Biochemist: The target is a hemerythrin family protein from Spirochaetales: MQIKHISSSSKKTEFIEWDPKFKIGIPIIDKQHEHLVSLCNDFYQSLLKNNDTWNYKTLVKQTMEKCLEYAGTHFREEERLMLASHFSGYKQHKASHDAFTEKCEITYVRIENLPIAEALKFAHFLRDWIQTHIAHEDRLYLPTLLEFLKKNQSKPNGQQS

The starting binder is a nanobody: QGQLVESGGGLVQPGGSLRLSCADAGDISLITNMAWYRQAPGKERELVARINIWGNWNYADFVKGRFTISRDNAKSTLYLQMNSLKPEDTAMYYCARKSAEEPSKLYWGQGTRVTVSA

Numbering runs sequentially along each chain, without an antibody scheme. Where do the two meet?

Structural biologist: On a helical face of the target. The binder's CDR1 lies against Glu105, Ile106 and Val109. CDR2 sets Trp54 among target residues Glu65, Leu68, Glu69, Cys104, Glu105 and Tyr108, and also reaches Gly72, Arg76 and Lys94. CDR3 meets Glu102, Ile106 and Arg110. All structures and effects on binding here are a prediction model's estimates, not measurements.

Biochemist: Is Asn33→Tyr, in the binder's CDR1, predicted to be deleterious to binding?

Structural biologist: No, it is predicted to be advantageous, and this design becomes the incumbent, our best so far. Asn33 hydrogen-bonds to the target's Glu105, whereas tyrosine only grazes it, so the contacts don't explain the gain.

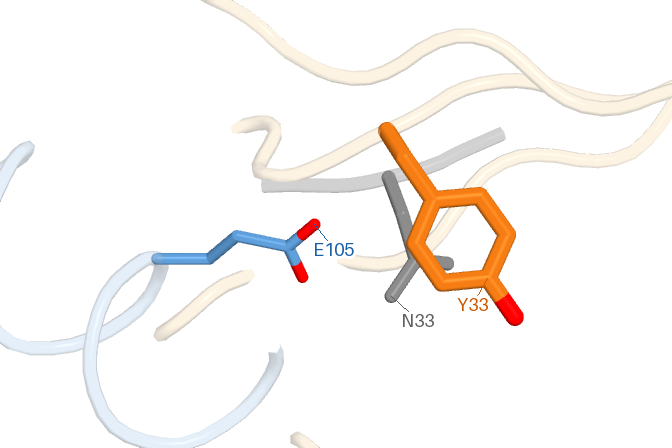
Asn33→Tyr beside target Glu105, with the old side chain gray, the new one orange and target residues blue. Dashes in these pictures mark polar contacts in a single prediction; a bond that most other predictions lack is treated as absent in the text.

Biochemist: With Tyr33 kept, is the Asn52→Arg variant in CDR2 a weaker or stronger partner?

Structural biologist: Far weaker, the prediction says. Asn52 rests against the target's Glu105 and hydrogen-bonds to it; with arginine, the binder has no reliable placement. A positive charge beside a glutamate sounds attractive, but this spot probably lacks room for so long a side chain.

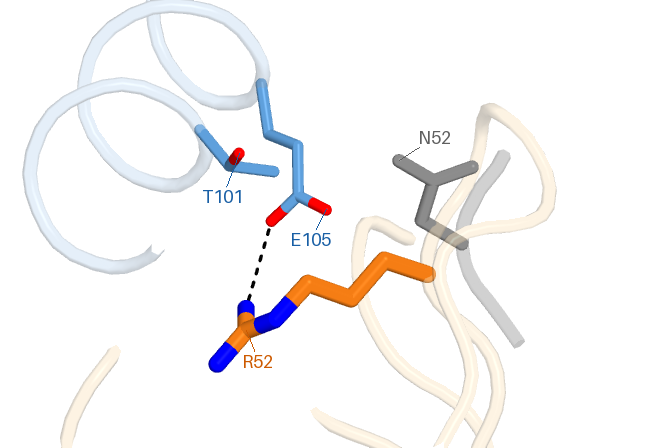
Asn52→Arg with target Thr101 and Glu105.

Biochemist: In what direction, if any, would Ala100→Asp in CDR3 move binding?

Structural biologist: Sharply downward, as modelled. In the incumbent, Ala100 lies against the target's Ile106, while the variant's docking is uncertain. Pressing a carboxylate onto that hydrocarbon would presumably strip away its water with little in return.

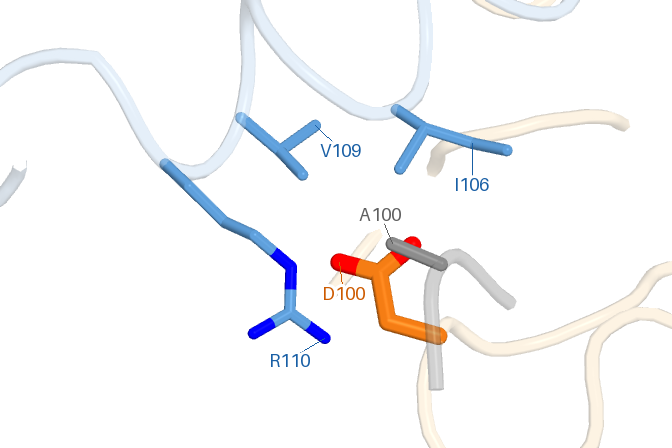
Ala100→Asp laid onto the incumbent's pose, with target Ile106, Val109 and Arg110.

Biochemist: Does Ser29→Gly in CDR1 weaken or strengthen the predicted association?

Structural biologist: It weakens it greatly. Ser29 only brushes the target's Val109, so direct contact hardly explains why no convincing complex emerges. Glycine may make the loop too flexible.

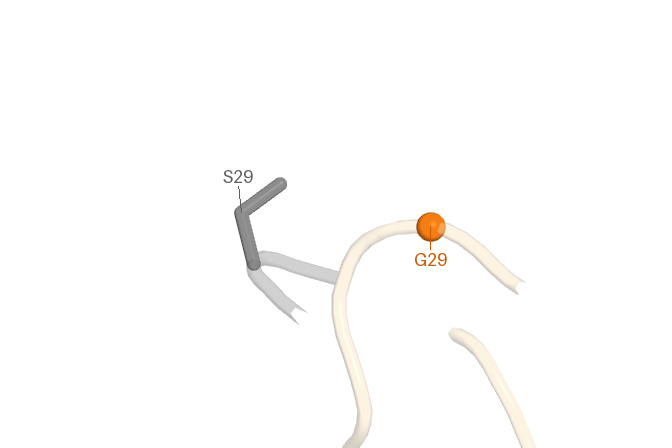
Ser29→Gly laid onto the incumbent's pose, with no target residue close enough to draw.

Biochemist: Assume Asn56→Arg is introduced in CDR2. Is binding predicted to drop?

Structural biologist: Yes, steeply. Asn56 hydrogen-bonds to the target's Arg76, and the variant finds no settled position. Arginine would bring both bulk and a like charge toward Arg76, and either could be the trouble.

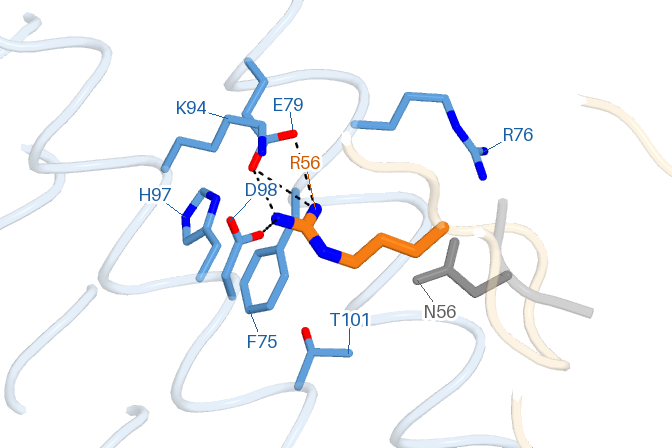
Asn56→Arg with target residues including Arg76, Glu79, Lys94 and Asp98.

Biochemist: Is Thr32→Lys in CDR1, together with Trp54→Lys in CDR2, deleterious?

Structural biologist: Yes, severely so in the prediction. Thr32 sits against the target's Glu105, Ile106 and Val109, and Trp54 covers the patch around Leu68 and Tyr108. With two lysines, no dependable arrangement remains. Flexible, charged chains probably replace that packing poorly despite the nearby glutamates, though neither mutation can be blamed alone.

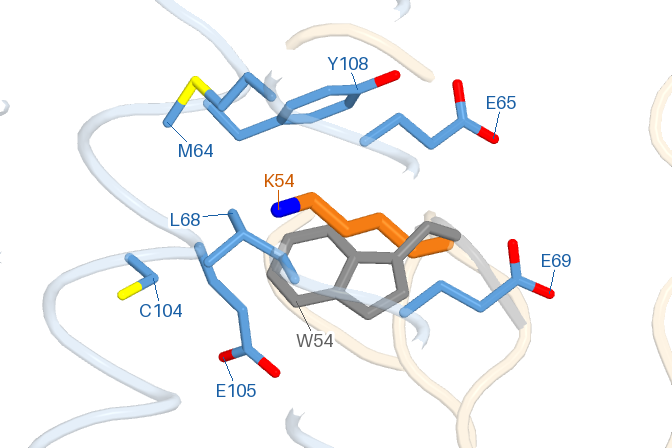
Trp54→Lys laid onto the incumbent's pose, with target residues including Glu65, Leu68, Glu69 and Tyr108.

Biochemist: Is the design with Ile53→Phe in CDR2 a weaker or stronger partner?

Structural biologist: Much weaker, it appears from the model. Ile53 nestles against the target's Tyr108 and Val109, but the phenylalanine variant cannot be placed with confidence. Both side chains are hydrophobic, so I suspect the ring's size and shape.

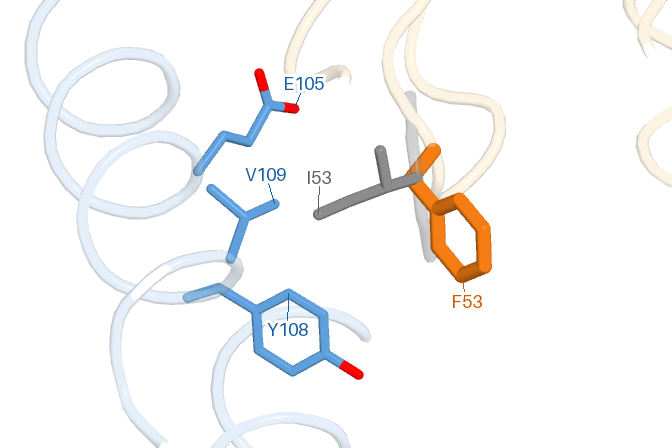
Ile53→Phe with target Glu105, Tyr108 and Val109.

Biochemist: Which way, if any, would Trp54→Phe move predicted binding?

Structural biologist: It stays about level, so the incumbent keeps Trp54. Phenylalanine touches the same target residues, suggesting that a single ring suffices. Elsewhere, the binder's Arg50 switches its salt bridge from Glu105 to Asp98, coming near the target's like-charged Lys94. The binder's Asn56 trades its hydrogen bond to Arg76 for contact with Gly72.

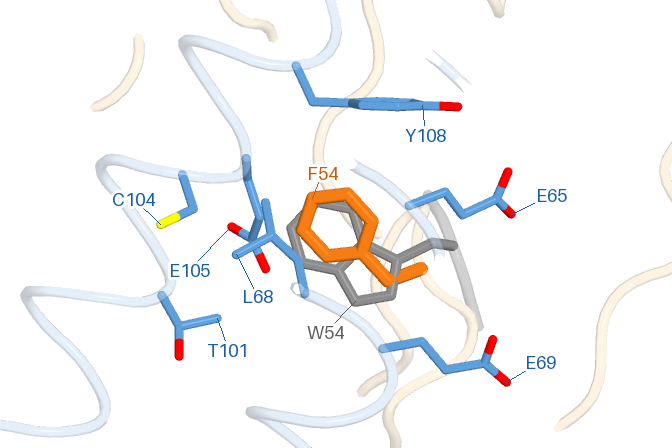
Trp54→Phe with target residues including Leu68, Cys104, Glu105 and Tyr108.

Biochemist: Does Trp57→Ile in CDR2 weaken or strengthen the association?

Structural biologist: It is expected to weaken it a great deal. Trp57 lies against the target's Arg76; with isoleucine, the binding geometry is unresolved. A broad aromatic face suits arginine's flat, charged end, and a branched aliphatic chain probably cannot stand in for it.

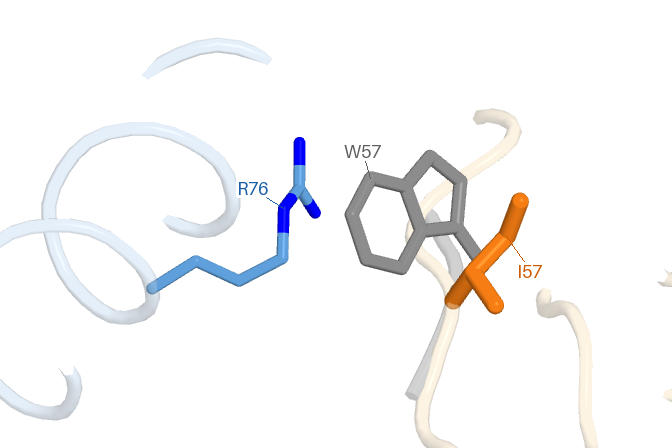
Trp57→Ile with target Arg76.

Biochemist: Suppose Ile31→Phe in CDR1 and Asn58→Gly in CDR2 come together. Is binding predicted to drop?

Structural biologist: Yes, a long way. In the incumbent, Ile31 just skims the target's Val109 and Asn58 has no consistent partner, yet the variant lacks a credible fit. Those contacts explain little. Added bulk or a looser backbone might distort the loops, but the two effects can't be separated.

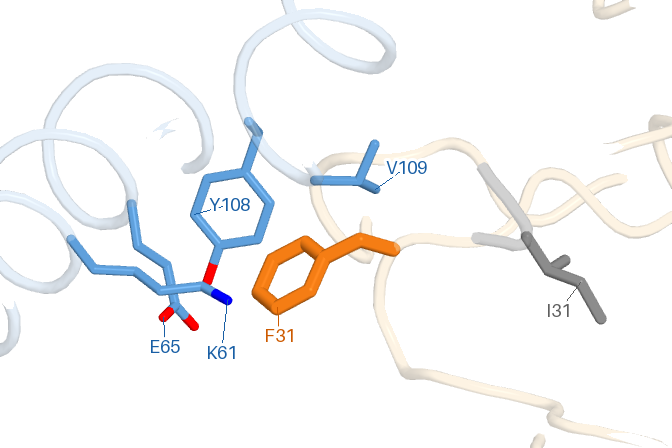
Ile31→Phe laid onto the incumbent's pose, with target Lys61, Glu65, Tyr108 and Val109.

Biochemist: Is Asn56→Pro deleterious to binding?

Structural biologist: Yes, heavily, by prediction. Proline cannot reproduce asparagine's hydrogen bond to the target's Arg76, and no clear complex forms in the model. However, the Phe54 design loses that bond without harm, so proline's constraint on the CDR2 backbone is the likelier cause.

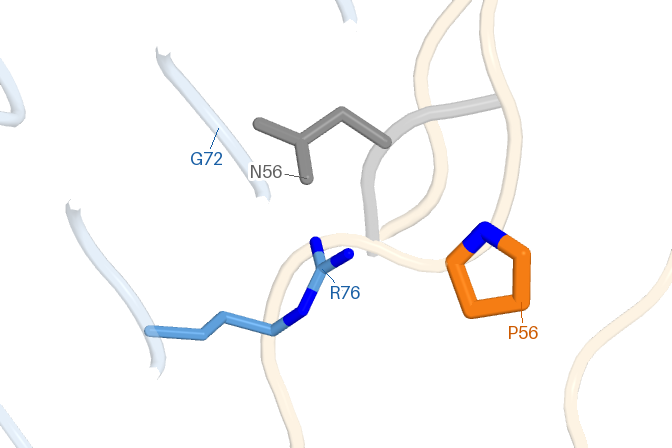
Asn56→Pro laid onto the incumbent's pose, with target Gly72 and Arg76.

Biochemist: Is a design with both Trp54→Tyr and Asn56→Glu a weaker or stronger partner?

Structural biologist: Far weaker, as computed. The incumbent's Trp54 packing around the target's Leu68 and Tyr108, and its Asn56 bond to Arg76, give way to an uncertain placement. Since position 54 tolerates phenylalanine and both other replacements at 56 fare badly, I suspect the glutamate, even though its charge complements Arg76. This pair alone can't establish that.

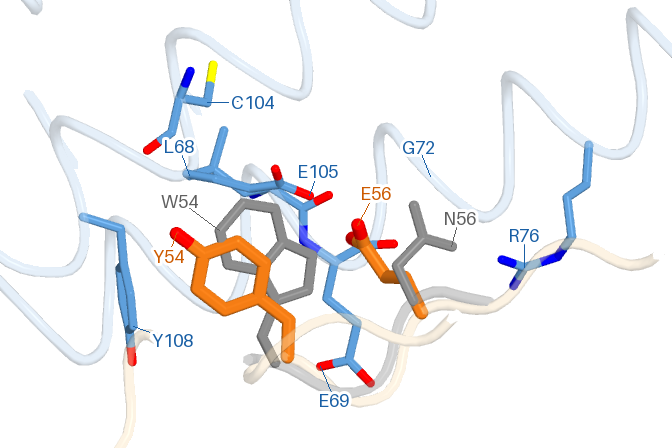
Trp54→Tyr and Asn56→Glu laid onto the incumbent's pose, with target residues including Leu68, Gly72, Arg76 and Tyr108.

Biochemist: In what direction, if any, would Thr32→Ile with Trp54→Tyr move binding?

Structural biologist: Upward, in the prediction, and both mutations join Tyr33 in a new incumbent. Ile32 keeps threonine's contacts with the target's Glu105, Ile106 and Val109, and plausibly suits that largely hydrophobic spot better. Tyr54 keeps tryptophan's partners except Cys104, and its hydroxyl may be comfortable among the glutamates. The binder's Asn56 lets go of Arg76 and leans on Glu69.

Neither mutation earns the credit alone. Still, Tyr54 is acceptable here, which adds to the suspicion of Glu56 in the previous design.

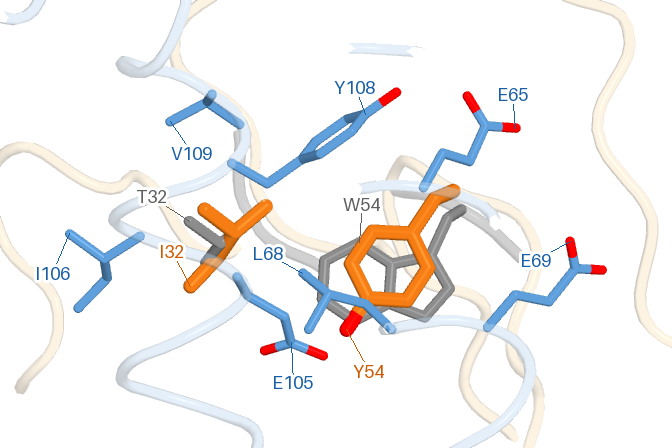
Thr32→Ile and Trp54→Tyr with target residues including Leu68, Glu105, Ile106, Tyr108 and Val109.

Biochemist: On that background, does Ile53→Val weaken or strengthen the association?

Structural biologist: It strengthens it in the model, so Val53 is carried forward. Like isoleucine, valine rests on the target's Tyr108 and Val109. The binder's Asn56 also regains contact with Gly72, and its Lys98 forms a salt bridge with Glu102. A smaller side chain may let the loops seat better, which would also fit phenylalanine's poor showing here.

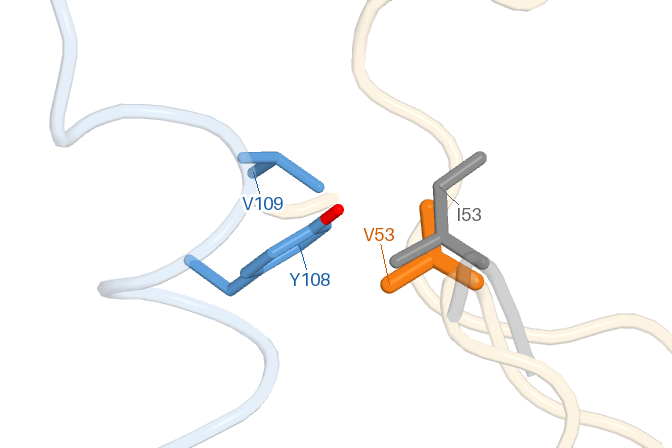
Ile53→Val with target Tyr108 and Val109.

Biochemist: Assume Asn58→Ser in CDR2 and Lys98→Ile in CDR3 are added. Is binding predicted to drop?

Structural biologist: Yes, drastically. Asn58 has only glancing contact with the target's Arg76 and Lys94, whereas Lys98 pairs with Glu102. The variant has no trustworthy docked position. Removing that salt bridge is the obvious suspect, but both designs that alter Asn58 fare badly, so it may matter too.

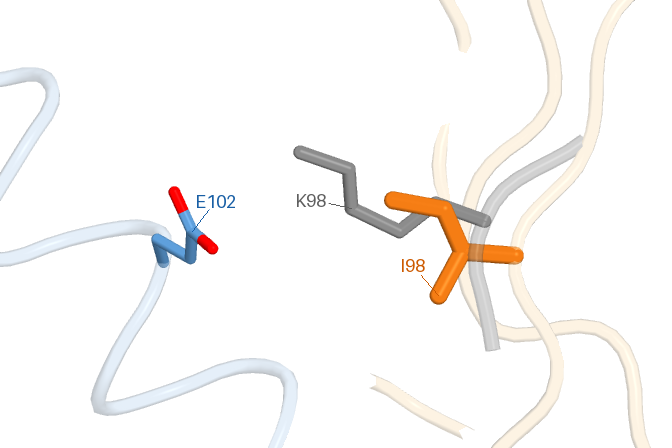
Lys98→Ile laid onto the incumbent's pose, with target Glu102.

Biochemist: Is Arg50→Thr in CDR2 deleterious?

Structural biologist: No, it is predicted to be about neutral, and the incumbent retains Arg50. Arginine forms a salt bridge with the target's Glu105, while threonine makes no lasting contact. The binder's Val53 gains contact with Glu105, which may compensate, or the bridge may simply contribute little.

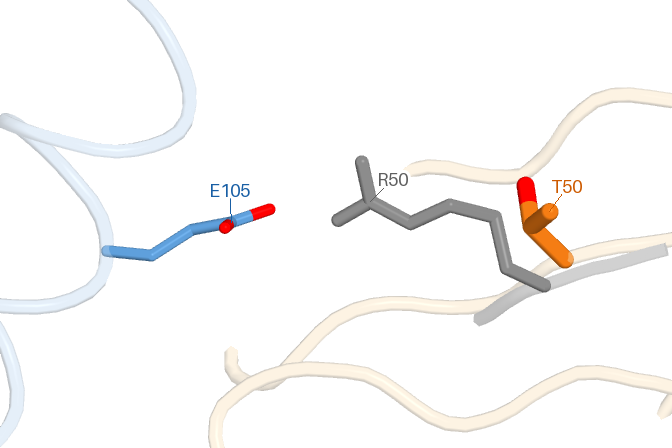
Arg50→Thr with target Glu105.

Biochemist: Which design ranks best overall?

Structural biologist: The one carrying Thr32→Ile, Asn33→Tyr, Ile53→Val and Trp54→Tyr. It is predicted to bind far better than the start, with a confidently modelled interface. Its sequence is: QGQLVESGGGLVQPGGSLRLSCADAGDISLIIYMAWYRQAPGKERELVARINVYGNWNYADFVKGRFTISRDNAKSTLYLQMNSLKPEDTAMYYCARKSAEEPSKLYWGQGTRVTVSA

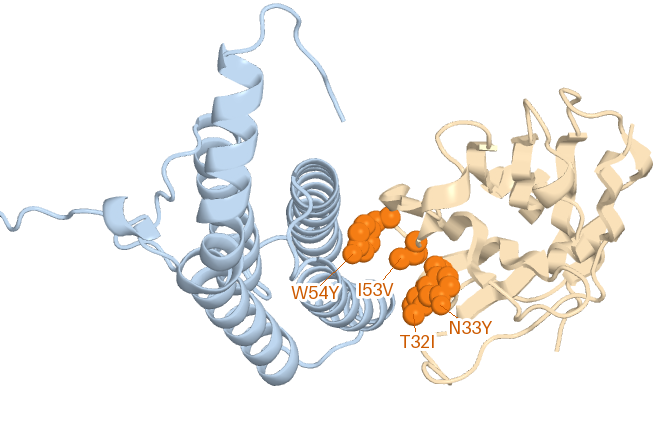
The whole final complex, with the target pale blue, the binder pale orange and side chains that differ from the start as orange spheres.

Biochemist: So what does this target want from a binder?

Structural biologist: The predictions favor closely fitted hydrophobic side chains over the target's Ile106, Tyr108 and Val109: isoleucine at binder position 32, valine at 53, and Ala100 and Pro103 in CDR3. They favor an aromatic ring at 54, against Leu68 and Tyr108, and tryptophan at 57, against Arg76. Tyrosine is preferred at 33, for reasons the contacts leave open.

Around that packing, they favor short, neutral asparagines at 52 and 56, which in the best design hydrogen-bond to the target's Glu105 and the backbone of its Glu69, respectively. The binder's Lys98 pairs with Glu102, and its backbone at 57 and 100 hydrogen-bonds to Arg76 and Arg110. The salt bridge from Arg50 appears dispensable.

They disfavor extra bulk at binder position 53, proline at 56, glycine at 29, and the charges tried at 52, 56, 100 and the 32 and 54 pair. On this surface, fit seems to count for more than an opposite charge nearby.